# Designing a minibinder against a periplasmic heavy metal sensor

The target is a periplasmic heavy metal sensor from Salinimicrobium catena.

Target sequence: MKPTKKLKLIFFTLFTLFTGSMAFSQAVGQPEPTRDLEMQVGREVARWEDELSLRAKQAALMERKYIEFALKREEVLKTDIPQETKIKQLVALKLQETRDMRDILTGPQYERYLELLEAEADE

Starting binder: DDDDDDDFSEDDVDVIVKKVEAVKKAIKAAADDGDGDGDDDDDDDDRFLPILLRFLSVIVAVYLRRRARRR

Structure prediction before any mutation:
Amino acid sequence: MKPTKKLKLIFFTLFTLFTGSMAFSQAVGQPEPTRDLEMQVGREVARWEDELSLRAKQAALMERKYIEFALKREEVLKTDIPQETKIKQLVALKLQETRDMRDILTGPQYERYLELLEAEADE
Amino acid sequence: DDDDDDDFSEDDVDVIVKKVEAVKKAIKAAADDGDGDGDDDDDDDDRFLPILLRFLSVIVAVYLRRRARRR
């Protein structure tokens, strides 16, 4: 059995949950960031806090940046533009997100951050 | 070239986009090894972008580490 349909379904479900919270067929209340997004980012930043020995203010700034860029990525994905342009914009956003981490983290923390991101390719 | 003072230029984006296109080609090749659905011609946009988001942090991290080591 090819995992392609399962992988697409899993990503679609996760994406739908976030867009469903702010989807404008249902934009009756708060847009986003949703509580689910904040919880997800909080768990990811807690991991970074443990692995990089973040101070509390570094963790808070990192969480804010991850939320900001998650929303920006959602905007790119839902915009009706060619896939090639979406790829360029998503790449630019990830570069800028990673650069903003350089402003929050110390030099050694930032180097380890990049090392750990690269190591995730083995998961 | 005076645009390089912010660490990120259009050249950086273009290098990473090239790597992303290689990953897309590899994913498409893996999907062709026995799949008879033929849905890869209609749904590439919906299928690839979520997968790309999973890999993008790795790709960017590799790129930036290689740039930093060149100093």
């Amino acid at each position: 059995m090819k995992p392609t349909k399962k992988l697409k379904l899993i990503f679609f479900t996760l994406f739908t949950l976030f867009t469903g919270s702010m989807a404008f067929s249902q934009a009756v209340g708060q847009p986003e960031p949703t509580r689910d997004l904040e919880m997800q980012v909080g768990r990811e930043v807690a991991r970074w806090e443990d692995e990089l020995s973040l101070r509390a203010k570094q963790a808070a700034l990192m969480e804010r940046k991850y939320i900001e860029f998650a929303l920006k990525r959602e905007e790119v994905l839902k915009t009706d533009i060619p896939q090639e342009t979406k790829i360029k914009q998503l790449v630019a956003l990830k570069l800028q997100e990673t650069r903003d981490m350089r402003d929050i983290l110390t030099g050694p923390q930032y180097e380890r951050y990049l090392e750990l991101l690269e190591a995730e390719a083995d998961e | 070239d005076d645009d390089d003072d912010d660490d990120f230029s259009e050249d950086d984006v273009d290098v990473i986009v090239k790597k992303v296109e290689a990953v897309k080609k590899a994913i498409k090749a893996a999907a062709d090894d026995g799949d008879g659905d033929g849905d890869d011609d209609d749904d590439d946009d919906d299928r690839f972008l979520p997968i790309l988001l999973r890999f993008l942090s790795v790709i960017v991290a590799v790129y930036l580490r290689r740039r930093a080591r060149r100093r």

All structures and binding outcomes here are computed predictions, untested by experiment.

## Round 1

Problem: Could I16L+F48Y+L53K cost the binder some of its predicted grip?

Solution: Yes, the grip loosens sharply, with no reliable pose. In the parent, here the starting design, binder Ile16 rests on target Val91 and Leu95, Phe48 on target Ile87, and Leu53 on target Leu90. Reshaping three hydrophobic contacts while adding polarity may be too much. The parent stays.

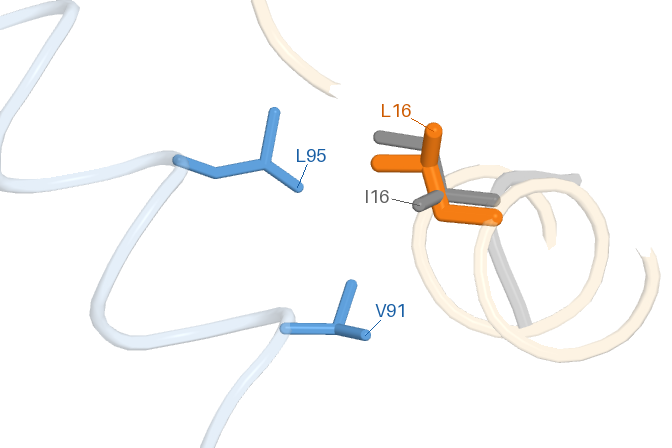
I16L beside Val91 and Leu95, with the old side chain gray, the new one orange and target residues blue. Only one of the repeated predictions is pictured each time, with dashes for its possible hydrogen bonds; a bond that most other predictions lack is treated as absent in the text.

## Round 2

Problem: Does K24R+L64Y+R65K weaken the modelled interaction?

Solution: No, it is essentially unaffected, and the parent stays. Binder Arg24 loses the hydrogen bond to target Gln83, while Tyr64 gains one to the backbone of target Leu95 and reaches Arg99 and Leu114. Binder Lys65 preserves the salt bridge to target Glu118. Gains and losses may cancel.

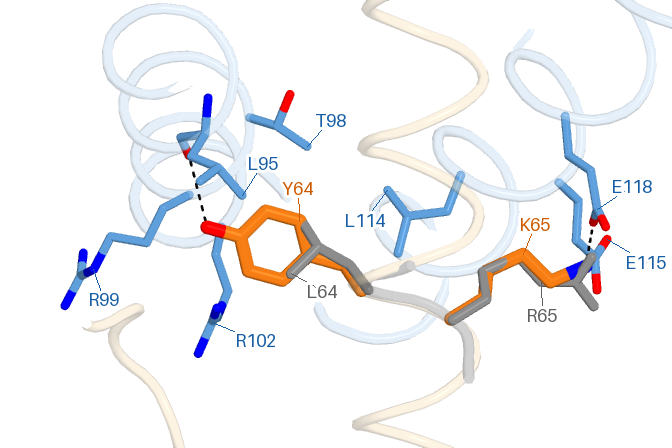
L64Y and R65K with target Leu95, Thr98, Arg99, Leu114 and Glu118.

## Round 3

Problem: Does I16V+E21F+G34V+S57I make this a better binder in the predictions?

Solution: No, a far worse one, and it is dropped. Binder Phe21 settles against target Glu84 and Ile87, and Ile57 against target Leu117; Val34 makes no lasting contact. However, binder Val16 loses target Leu95, and Phe48 and Leu52 both leave target Ile87. The bulky Phe21 may be displacing them.

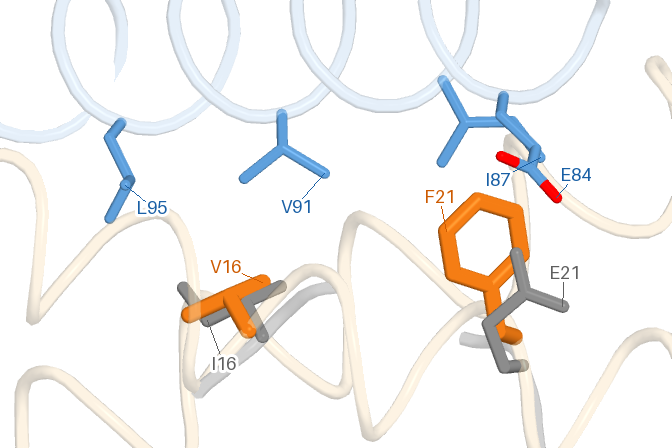
I16V and E21F near target Glu84, Ile87, Val91 and Leu95.

## Round 4

Problem: Is the effect of V17I+K24P+A30H on predicted affinity positive, negative, or null?

Solution: Negative, so the parent stays. Binder Ile17 keeps valine's contacts with target Lys88 and Val91, and position 30 remains off the interface. Binder Pro24 gives up the hydrogen bond to target Gln83, and the pose shifts, perhaps because proline distorts the first helix.

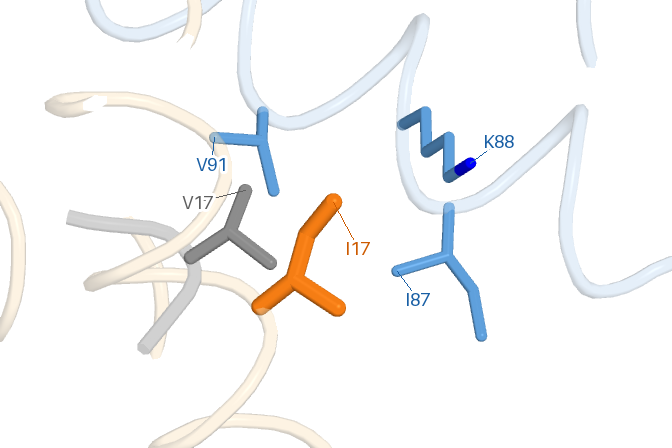
V17I beside target Ile87, Lys88 and Val91.

## Round 5

Problem: Is predicted binding gained or reduced with D6Y+F8I+I16V+V17T?

Solution: Gained, and this becomes the parent. Binder Tyr6 trades a backbone hydrogen bond with target Arg99 for packing against Arg102. Binder Ile8 covers target Arg99 as well as Leu95. Binder Val16 holds both target Val91 and Leu95 this time, while Thr17 keeps only Lys88. The loop may benefit from lying along the arginines' long side chains, though no change is tested alone.

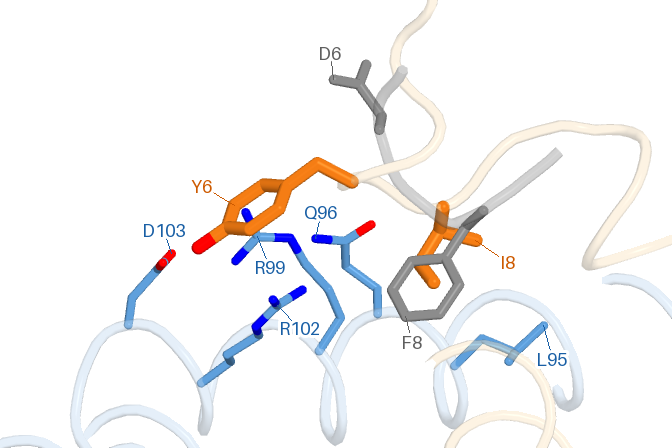
F8I and D6Y with target Leu95, Gln96, Arg99 and Arg102.

## Round 6

Problem: Could D7S+I8Q+V60E loosen the binder's expected grip?

Solution: Yes, severely; no convincing pose emerges, and the parent stays. Binder Asp7 can no longer form its salt bridge with target Arg99. Binder Ile8 and Val60, which both cover target Leu95, turn polar. Burying glutamate where Val60 meets target Lys94, Leu95 and Thr98 is probably costly.

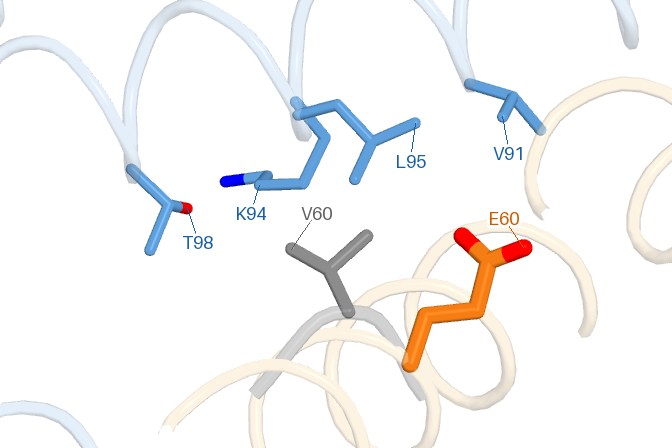
V60E laid onto the parent's pose, with target Val91, Lys94, Leu95 and Thr98.

## Round 7

Problem: Does D12S+L56N+A61E weaken the predicted interaction?

Solution: Yes, greatly, leaving the pose uncertain and the parent in place. Binder Asp12 only grazes the target, but Leu56 lies on target Leu90, Val91 and Lys94, and Ala61 on target Leu114 and Leu117. Polar replacements likely suit these greasy patches poorly.

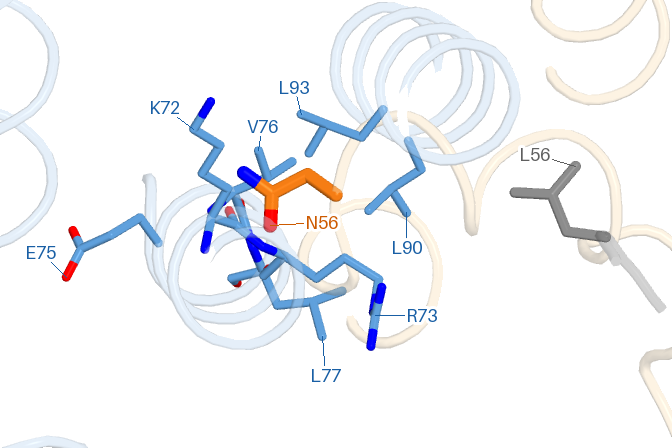
L56N laid onto the parent's pose, with target residues including Arg73, Leu77, Leu90 and Leu93.

## Round 8

Problem: Does E10N+F48L+R65Y make a better binder, as modelled?

Solution: No, a worse one, and it is set aside. Binder Asn10 loses a faint contact with target Lys88, and Leu48 fails to reach target Ile87. Binder Tyr65 hydrogen-bonds to target Glu115 but cannot replace arginine's salt bridge to Glu118, which may matter on this acidic patch.

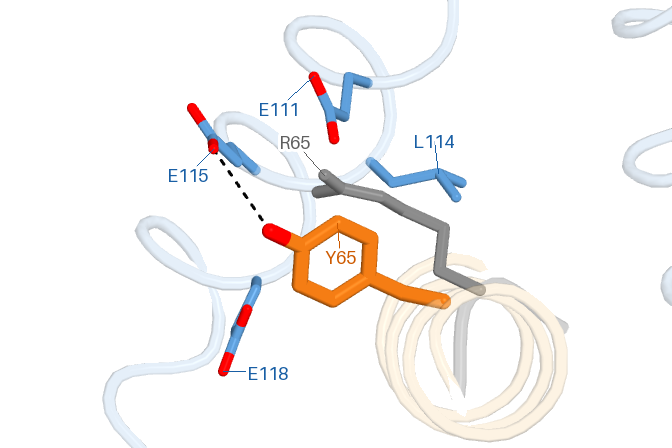
R65Y, with the old binder laid onto the new pose, near target Glu111, Leu114, Glu115 and Glu118.

## Round 9

Problem: Is the effect of V13I+L56I+S57P on computed affinity positive, negative, or null?

Solution: About null, so the parent stays. Binder Ile13 keeps target Lys88 and Ala92 but loses Leu95. Binder Ile56 loses target Leu90, and Pro57 rests on target Lys94 as serine does. A new salt bridge from binder Glu10 to target Lys88 may offset the lost packing.

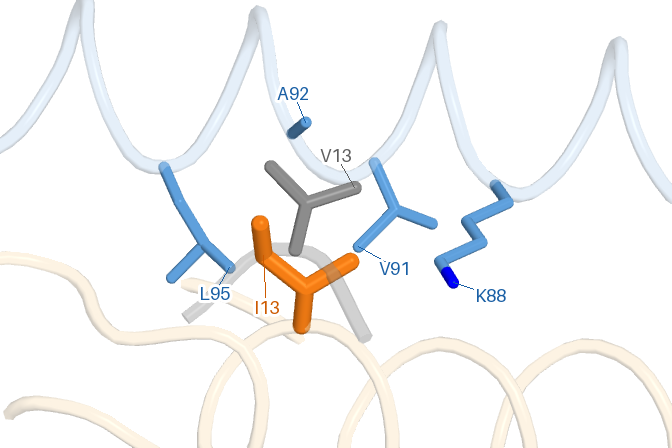
V13I among target Lys88, Val91, Ala92 and Leu95.

## Round 10

Problem: Is modelled binding gained or reduced with I8L+L56Y+R65M?

Solution: Much reduced, with no trustworthy pose, and the variant is discarded. Binder Leu8 reshapes the contact with target Leu95 and Arg99, while Met65 lacks the charge to pair with target Glu118. Binder Tyr56 may be too large for leucine's place against target Leu90, Val91 and Lys94.

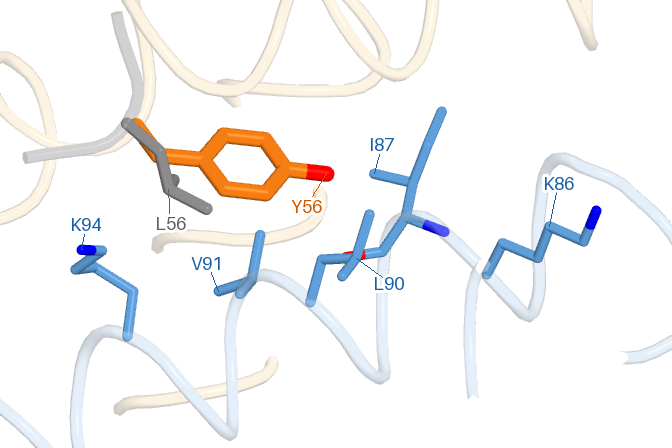
L56Y laid onto the parent's pose, with target Ile87, Leu90, Val91 and Lys94.

## Round 11

Problem: Could V13I+D41E+S57P cost the binder some predicted grip?

Solution: No, the grip tightens, giving a new parent. Binder Ile13 and Pro57 sit as in round 9, and the salt bridge from binder Glu10 to target Lys88 returns. The differences from that round are keeping Leu56 and adding Glu41. Since Glu41 has no lasting target contact, retaining leucine is the likelier advantage.

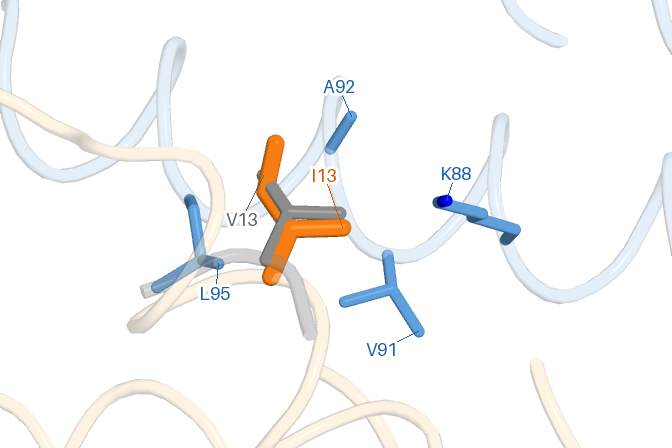
V13I with target Lys88, Val91, Ala92 and Leu95.

## Round 12

Problem: Does E21W+L49A+P57N+R65Y weaken the computed interaction?

Solution: Yes, badly, so the parent stays. Binder Trp21 meets target Gln83 and Ile87, and Asn57 hydrogen-bonds to target Lys94. But binder Ala49 abandons leucine's contacts with target Leu77, Gln83 and Lys86, and Tyr65 again forfeits the salt bridge to target Glu118. These losses seem to outweigh the additions.

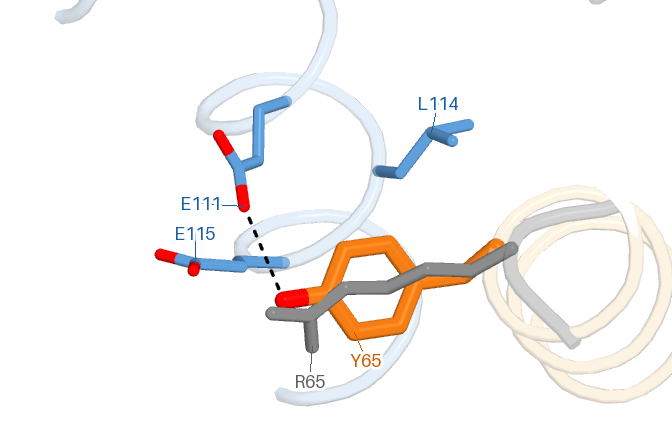
R65Y, with the old binder laid onto the new pose, beside target Glu111, Leu114 and Glu115.

## Round 13

Problem: Is I8V+F48E+A61V expected to make this a better binder?

Solution: No, a worse one, and it is not kept. Binder Val8 holds target Leu95 but swaps Arg99 for Gln96. Binder Glu48 leaves target Ile87, plausibly a poor partner for a charge. Binder Val61 adds target Glu118 to its contacts with Leu114 and Leu117, without rescuing the combination.

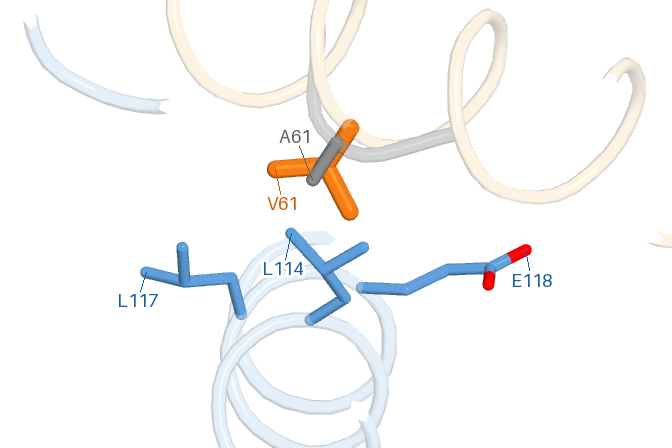
A61V, with the old binder laid onto the new pose, against target Leu114, Leu117 and Glu118.

## Round 14

Problem: Is the effect of Y6A+E10K+V16A+D44E on expected affinity positive, negative, or null?

Solution: Negative, and the parent stays. Binder Ala6 loses target Arg102, Lys10 cannot pair with target Lys88, Ala16 scarcely reaches target Val91 and Leu95, and Glu44 leaves target Gln83. A new salt bridge from binder Asp5 to target Arg102 apparently cannot compensate.

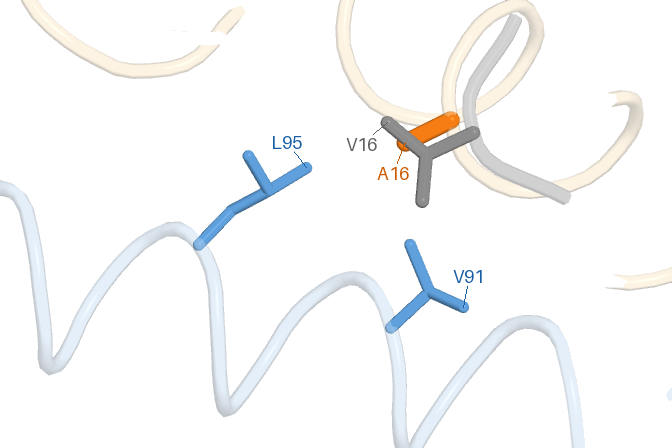
V16A opposite target Val91 and Leu95.

## Round 15

Problem: Is predicted binding gained or reduced with D32A+F48I+L53E?

Solution: Neither; it is about unchanged, and the parent stays. Binder Ala32 is off the interface. Binder Ile48 loses target Ile87, but Leu49 picks it up. Binder Glu53 still lies on target Leu90 and adds a salt bridge to Arg73. That nearby positive charge may explain why glutamate is tolerated here, whereas round 1's lysine might be repelled.

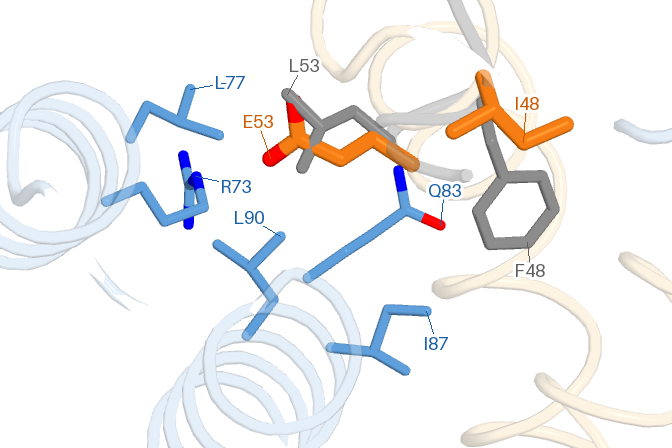
L53E and F48I with target Arg73, Leu77, Gln83, Ile87 and Leu90.

## Round 16

Problem: Could D2P+D32A+V62A loosen the modelled grip?

Solution: No, it tightens, and this becomes the parent. Binder Pro2 and Ala32 make no lasting target contact. Binder Ala62 still meets target Glu118, now joined by binder Val58 and Ala61. The smaller side chain may let the second helix sit closer, though the distant changes could also contribute.

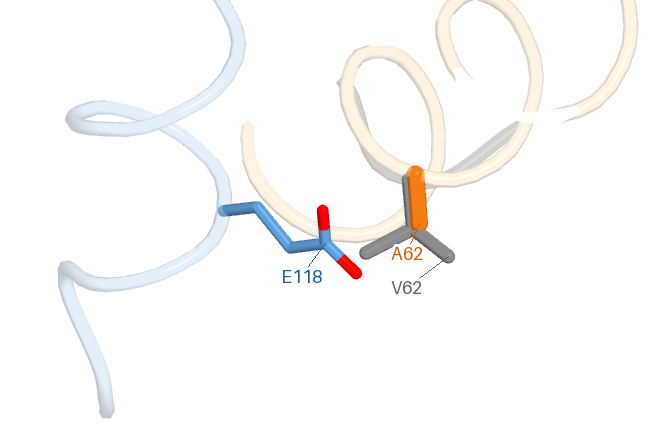
V62A beside target Glu118.

## Round 17

Problem: Does S9T+D11E+P50Q weaken the predicted interaction?

Solution: No, it is essentially unaffected, and the parent stays. None of these binder positions holds a lasting target contact before or after, which probably explains the indifference.

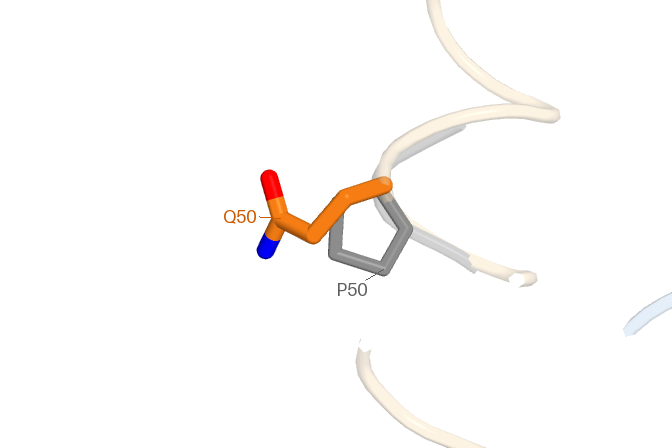
P50Q, with no target residue close enough to be drawn.

## What this target wants

The best design comes from round 16 and also carries the changes from rounds 5 and 11. It is predicted to bind far better than the start, with a confidently modelled interface.

Final binder: DPDDDYDISEDDIDVVTKKVEAVKKAIKAAAADGDGDGDDEDDDDDRFLPILLRFLPVIVAAYLRRRARRR

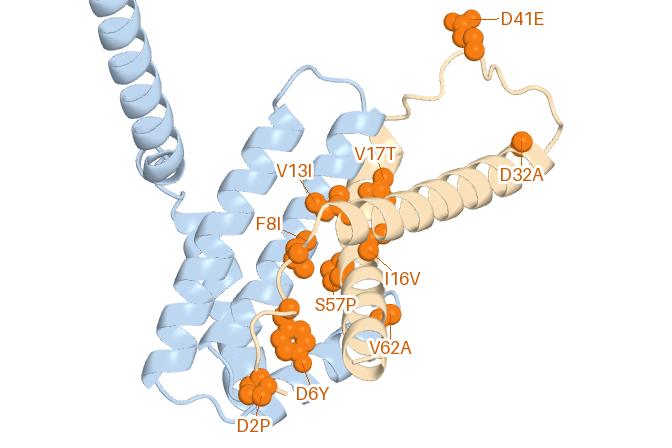
The final complex, with the target pale blue, the binder pale orange and side chains that differ from the start as orange spheres.

The predictions favor hydrophobic cover for the target strip of Ile87, Leu90, Val91 and Leu95, supplied by binder Ile8, Val16, Val20, Phe48, Leu52, Leu53, Leu56, Val60 and Leu64. Binder Leu49 extends that cover to target Leu77, and Ile13 to target Ala92. Small alanines at binder positions 61 and 62 appear to suit the surface around target Leu114, Leu117 and Glu118.

At the rim, they favor complementary charges: binder Asp7 for target Arg99, Glu10 and Asp14 for target Lys88, and a positive residue at binder position 65 for target Glu118. Binder Tyr6 adds packing against target Arg102.

Because changes come in groups, the cautions are inferences. The predictions disfavor polar residues at binder positions 8, 56, 60 and 61, large aromatics at 21 and 56, alanine at 16 or 49, proline at 24, and loss of the positive charge at 65.